The starting design is a 76-residue minibinder that lays its first helix, a short strand and nearby loops against a largely helical face of a DUF1642 domain-containing protein from Apophysomyces. All structures here are computed rather than measured, as is every verdict on whether a change helps, harms or preserves binding.

Target sequence: MAQIETYPIPQFTQSEADKAFAEVLSNLKPTREDHARAPIEEAFNWTELAQQLGSDLEGTWYIAWFQSQQKPEFDAALMDDIHDAVYSAAKEGQGLLKFWYGDKDHERVGLALSFWISHEAAKKIIRSPIHARAYKHHGQFYDQYKIKRYHLAKKAGELGFHFEEF

Starting design: LTENSIFKIDGHEYNAAEAAAFFVLHVNFGFSDEEIKEFFNELSKEEQRFLLKRFINSPDKFPAYDELIRLLRELL

Co-folded model of the target and the binder:
């Protein structure tokens, strides 16, 4: 018999809804040129993604929303190295569904989104020292930044998402 | 204490800039006041005062700094 241990804590196991959402998130794309500044509900192809999930699917997820204005001059190689390290650490947490990163606009403003199975899953990952060590460099890369947090829900019988900022 | 001093938080070692970033991230990711105070309480009062001064004197005025200043003043 293949022995499957009972999971006493299910937070490292993704549901079928989580897997389906991760699959459709591969098609996530902005629908507005100003998506980095637009309300999140208006900035992406949410209706298309909800249609791809189908009417019967139901789930709840967490979005970390990070808007930044990059400095005109910064160490791009260091930034790339830090982004790779943060992303790799986030993937090891087993709760990350998607990391999306847009190009900067003409004022060097851009948006990054991370999608998680839950807020608690994301909280566990940011306790990694990799995030704190990367974040100390904010003064080297950004003139300013803004963070928002959303609970995202899809309800059975609906072809859309519900966003709640918190 | 200096910028190169070692702050031990959540089982890891940080310099001052990294420790400050640790707390900023926890505010930004929506940890509760109680959760953040528990991390601050892992530090000595001298270390807490050092970070408080660092947040107050920062040329950056990010919203998380206001929250961290408030929390540290409640502890000190």
């Amino acid at each position: 018999m293949a022995q499957i241990e009972t999971y006493p804590i299910p937070q490292f196991t993704q549901s079928e809804a989580d897997k389906a959402f991760a699959e459709v998130l591969s098609n996530l794309k902005p629908t507005r040129e100003d998506h980095a500044r637009a309300p999140i509900e208006e900035a992406f192809n949410w209706t298309e993604l909800a249609q791809q999930l189908g009417s019967d699917l139901e789930g709840t997820w967490y979005i970390a929303w990070f808007q930044s204005q990059q400095k005109p001059e910064f160490d791009a190689a260091l930034m790339d190295d830090i982004h790779d390290a943060v992303y790799s650490a986030a993937k090891e947490g087993q709760g990350l569904l998607k990391f999306w990163y847009g190009d900067k606009d003409h004022e060097r403003v851009g948006l990054a989104l991370s999608f998680w199975i839950s807020h608690e899953a994301a909280k566990k990952i940011i306790r990694s020292p990799i995030h704190a060590r990367a974040y100390k460099h904010h003064g080297q890369f950004y003139d300013q930044y803004k963070i928002k947090r959303y609970h995202l829900a899809k309800k059975a019988g609906e072809l859309g998402f519900h966003f709640e900022e918190f | 204490l200096t910028e190169n001093s070692i702050f031990k938080i959540d089982g890891h070692e940080y310099n001052a800039a990294e420790a400050a970033a640790f707390f900023v991230l926890h505010v930004n990711f929506g940890f509760s006041d109680e959760e953040i105070k528990e991390f601050f309480n892992e530090l000595s009062k001298e270390e807490q005062r050092f970070l408080l001064k660092r947040f107050i004197n920062s040329p950056d005025k990010f919203p998380a700094y206001d929250e961290l200043i408030r929390l540290l003043r409640e502890l000190l």

The binder's first helix runs along target Ile126, Ala132, Tyr135 and Lys136, while its second strand meets target Pro129 and Arg133. Binder Asp10, Glu18 and Glu35 form salt bridges with target Arg127, Lys136 and Lys123, respectively. Every change is made in the binder and compared with the parent sequence, meaning the best design up to that point.

Changing tyrosine 14 to lysine in the parent sequence is predicted to be highly unfavorable to binding. The strand's tyrosine rests against target Pro129 and Ala132, whereas the lysine design cannot be placed reliably on the target. This nonpolar patch may be a poor home for a charge.

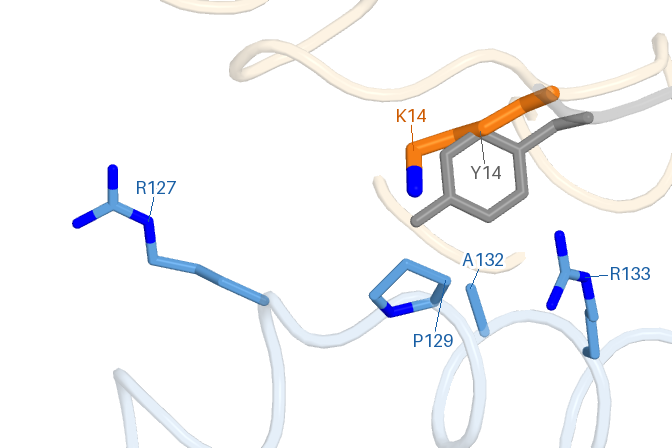
Tyrosine 14 to lysine near target Arg127, Pro129, Ala132 and Arg133, with the old side chain gray, the new one orange and target residues blue. In every panel, a dashed line is a polar contact in that particular model; a bond that most other predictions lack is treated as absent in the text.

Modeling suggests that, on changing glutamate 18 to tryptophan and leucine 25 to isoleucine, the binder loses affinity. Both lie in the first helix. Tryptophan still meets target Arg133 and Lys136 but cannot keep the salt bridge, while isoleucine gives up target Ala132. The strand's backbone hydrogen bond to target Arg133 also goes, and either change could be responsible.

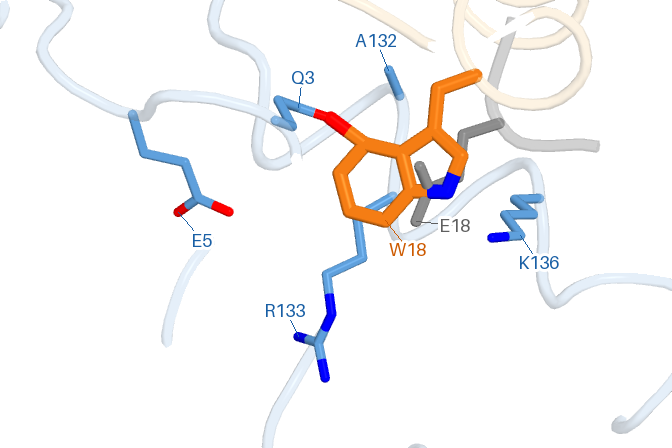
Glutamate 18 to tryptophan beside target Ala132, Arg133 and Lys136.

Aspartate 10 to tryptophan with phenylalanine 62 to isoleucine, both in loops, gives a binder expected to be on par with the parent sequence. Tryptophan replaces the salt bridge to target Arg127 with simple packing, and isoleucine only grazes target Tyr145. New contacts elsewhere, with target Tyr7 and Ala122, may compensate.

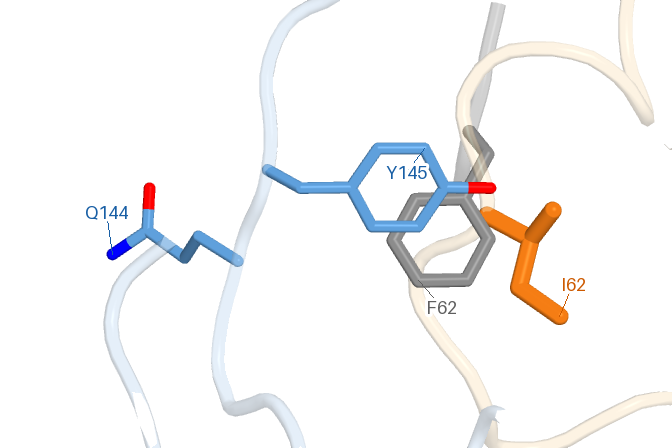
Phenylalanine 62 to isoleucine beside target Gln144 and Tyr145.

Consider phenylalanine 22 to leucine with leucine 25 to arginine: predicted affinity is lowered. Leu22 makes fuller contact with target Ala132, but Arg25 leaves that residue and His131, lying against target Ile126 and Tyr135. A charge in these mostly nonpolar surroundings is a plausible cost, though the pairing leaves the cause open.

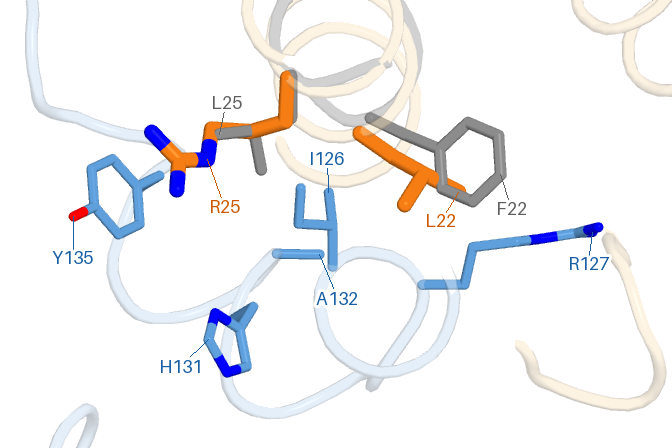
Leucine 25 to arginine and phenylalanine 22 to leucine among target Ile126, His131, Ala132 and Tyr135.

For the leucine 25 to alanine design, the computed strength of binding persists. Alanine keeps target Tyr135 but no longer reaches His131 or Ala132, and binder Phe39 gains contact with target Arg127. In this parent sequence, leucine's bulk appears dispensable.

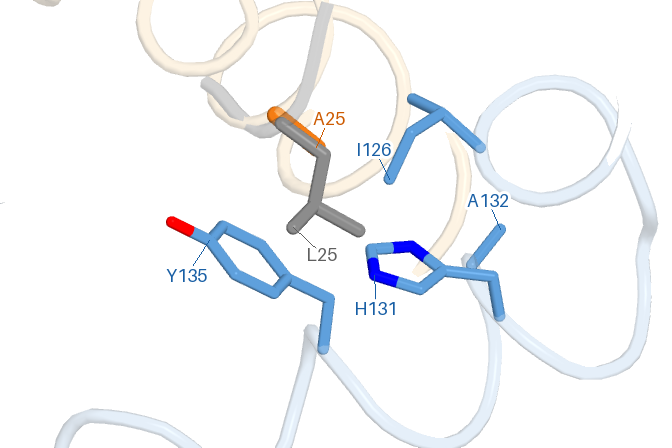
Leucine 25 to alanine facing target Ile126, His131, Ala132 and Tyr135.

With tyrosine 14 changed to glutamate, the modeled interaction is severely undermined. No dependable bound arrangement emerges to replace the one with tyrosine against target Pro129 and Ala132. Since both charges fare badly, the site seems to disfavor charge itself, despite the target arginines nearby.

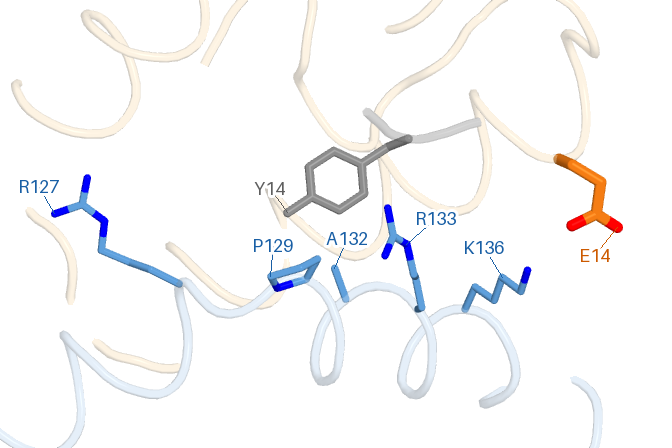
Tyrosine 14 to glutamate, laid onto the earlier design's pose, near target Arg127, Pro129, Ala132 and Arg133.

Changing tyrosine 14 to methionine appears inconsequential for predicted binding. Methionine makes no lasting contact with the target, so the ring's packing against Pro129 and Ala132 cannot be the whole explanation. A long, uncharged side chain may be enough to keep this part of the binder seated.

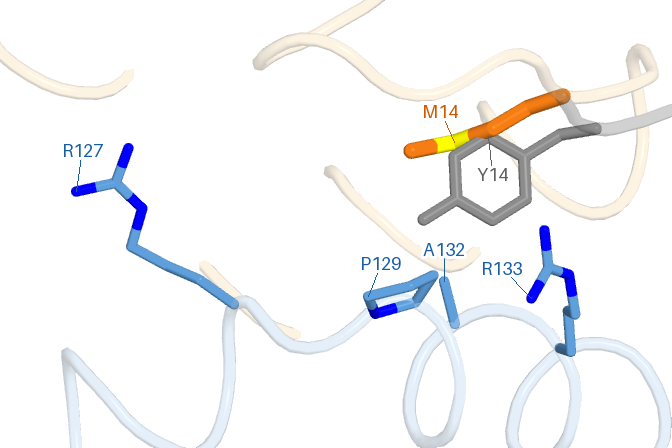
Tyrosine 14 to methionine near target Arg127, Pro129, Ala132 and Arg133.

On changing phenylalanines 29 and 31 to glutamine, the modeled binder retains its affinity. Gln29, in the first helix, keeps the backbone hydrogen bond to target His119 and the contact with Ile126, while adding a hydrogen bond to target Tyr62 and packing with Ala122 and Lys123. Gln31, in the following loop, loses target Arg127. The gains may offset the missing rings.

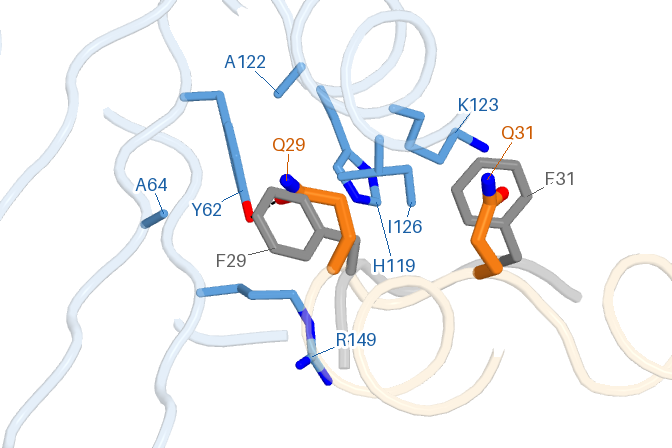
Phenylalanines 29 and 31 to glutamine among target Tyr62, His119, Ala122, Lys123 and Ile126.

Glutamate 35 to arginine, in the second helix, gives what is likely a better binder than the parent sequence, by prediction. The local contacts do not explain this: a salt bridge to target Lys123 gives way to a positive charge near target Arg127. Elsewhere, binder Phe29 gains target Ala122 and binder Pro63 gains target Tyr145, so the benefit may be indirect. Arg35 is carried forward.

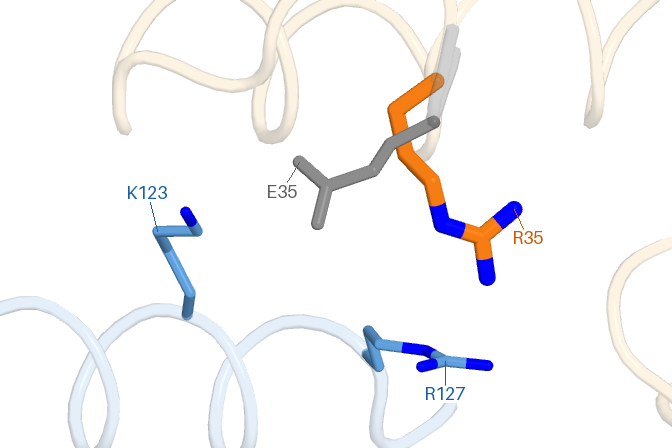
Glutamate 35 to arginine near target Lys123 and Arg127.

Take leucine 25 to alanine with phenylalanine 62 to asparagine: against the new parent sequence, expected affinity falls. Alanine only brushes target Ile126 and His131. Asparagine hydrogen-bonds to target Tyr145 but lacks the ring's contacts with His138 and Gly139. Thinning both patches at once may cost too much.

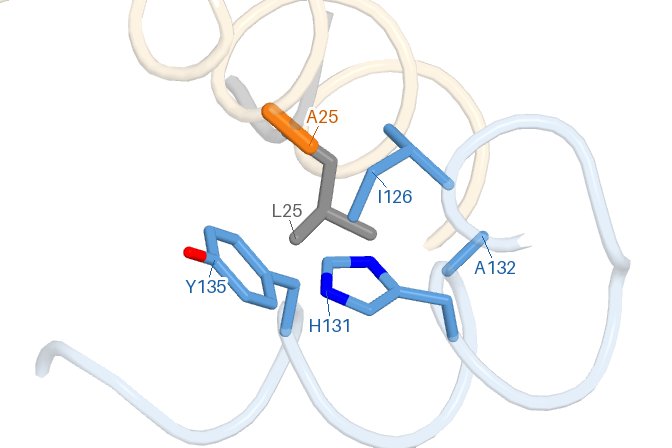
Leucine 25 to alanine near target Ile126, His131, Ala132 and Tyr135.

For the design with valine 27 to isoleucine and phenylalanine 31 to tyrosine, computed binding weakens. Position 27, in the first helix, remains marginal to target Arg149. Tyr31 donates a hydrogen bond to the backbone of target Lys123 but loses Arg127, as does binder His26. The new bond may not repay the lost packing.

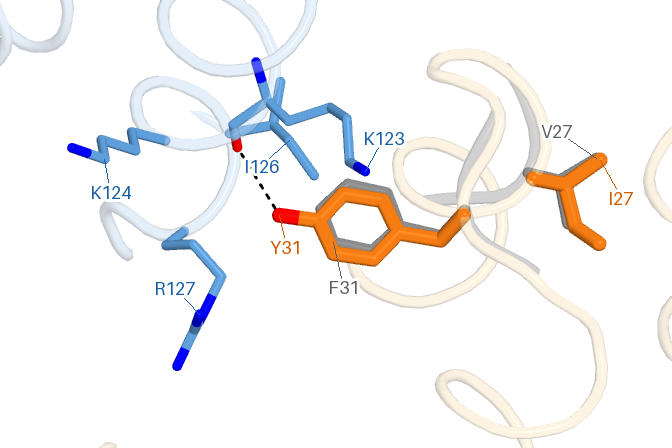
Phenylalanine 31 to tyrosine and valine 27 to isoleucine, shown with target Lys123, Ile126 and Arg127.

With histidine 26 changed to methionine and aspartate 60 to glutamate, the predicted interaction is reinforced. From the first helix, flexible, nonpolar methionine reaches target Ile126 as well as Arg127, while the longer glutamate in the loop settles against target Gly139. Binder Phe29, Phe39 and Phe62 also gain contacts. Neither change can be credited alone, and both join Arg35 in the parent sequence.

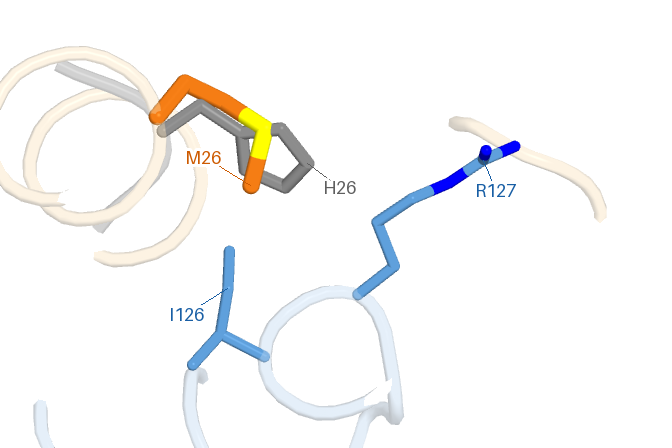
Histidine 26 to methionine beside target Ile126 and Arg127.

Tyrosine 14 to valine, placed in this parent sequence, seems strongly unfavorable to modeled binding. Tyrosine now spans target Pro129, Ala132 and Arg133, whereas valine scarcely reaches Pro129 and Arg133. Given methionine's earlier result, length or shape appears to matter here along with the absence of charge.

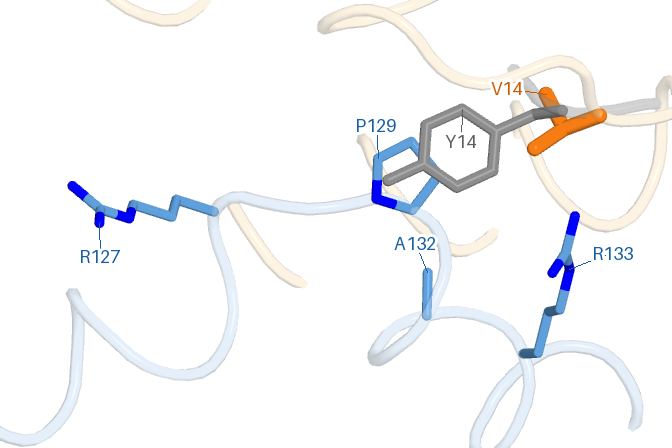
Tyrosine 14 to valine near target Arg127, Pro129, Ala132 and Arg133.

Upon changing leucine 25 to alanine and leucine 43 to isoleucine, the binder is predicted to lose affinity. Alanine keeps target Ile126 and Tyr135 but surrenders His131 and Ala132. Loop position 43 has no stable target contact either way. Leu25 may matter more in this parent sequence, although an effect of Ile43 within the binder remains possible.

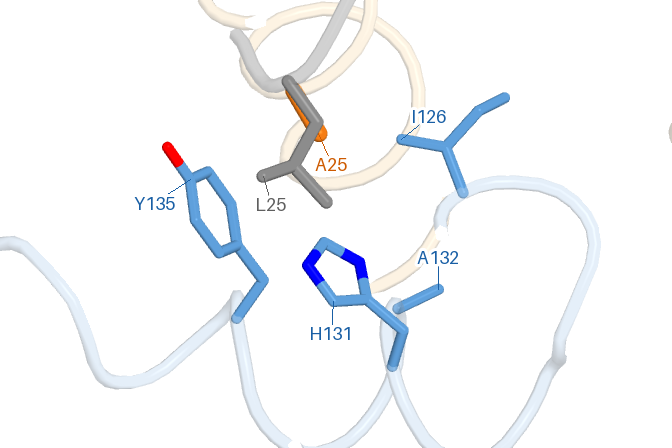
Leucine 25 to alanine opposite target Ile126, His131, Ala132 and Tyr135.

Asparagine 28 to methionine gives a binder expected to be far poorer than the parent sequence. From the first helix, asparagine hydrogen-bonds to target Tyr145, having paired with Tyr135 in the starting design. Methionine keeps target Ile147 and the backbone bond to Arg149, and adds Phe66 and Tyr135, but forfeits the side-chain hydrogen bond. This spot seems to favor a compact polar group over added nonpolar bulk.

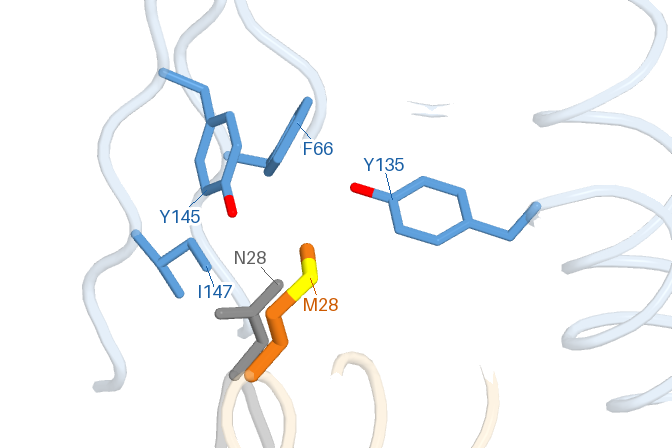
Asparagine 28 to methionine among target Phe66, Tyr135, Tyr145 and Ile147.

Consider alanine 17 to glutamate with phenylalanine 62 to asparagine: computed affinity is neither raised nor lowered. Glutamate, in the first helix, lies against target Lys136, which alanine hardly reaches. Asparagine trades the ring's broad footprint, from target His138 to Tyr145, for packing and a hydrogen bond with Tyr145 alone. The changes may balance, or the ring may be replaceable.

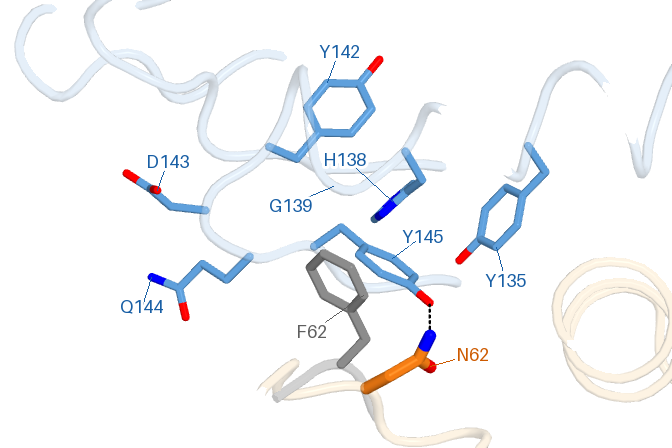
Phenylalanine 62 to asparagine near target His138, Gly139, Tyr142, Gln144 and Tyr145.

The best design overall combines histidine 26 to methionine, glutamate 35 to arginine and aspartate 60 to glutamate. It is predicted to bind far better than the starting design, with a confidently modeled interface.

Final design: LTENSIFKIDGHEYNAAEAAAFFVLMVNFGFSDERIKEFFNELSKEEQRFLLKRFINSPEKFPAYDELIRLLRELL

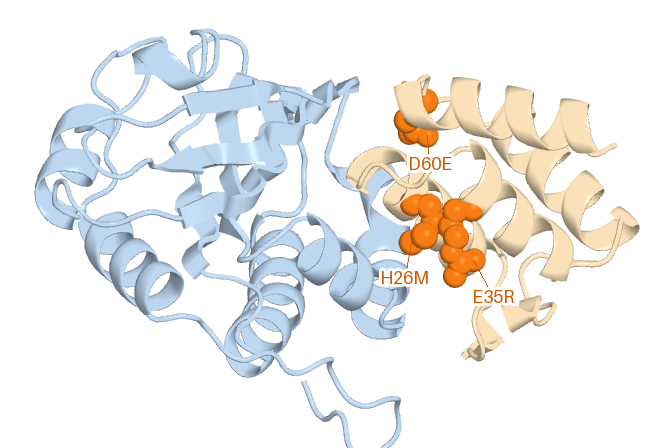
The whole final complex, with the target pale blue, the binder pale orange and the side chains that differ from the start as orange spheres.

Against this target, the predictions favor a long, uncharged side chain at binder position 14, near target Pro129 and Ala132, and a small hydrogen-bonding one, asparagine, at 28. They disfavor lysine, glutamate or valine at 14 and methionine at 28. Arginine is preferred to glutamate at 35, despite the lost salt bridge, and Met26 with Glu60 is favored as a pair.

On less direct evidence, they favor keeping Leu25 against the target's nonpolar helical patch and Glu18 opposite target Lys136. Binder positions 29, 31 and 62 line the interface but accept polar amides in some combinations, so tolerance in one parent sequence needs checking in the next.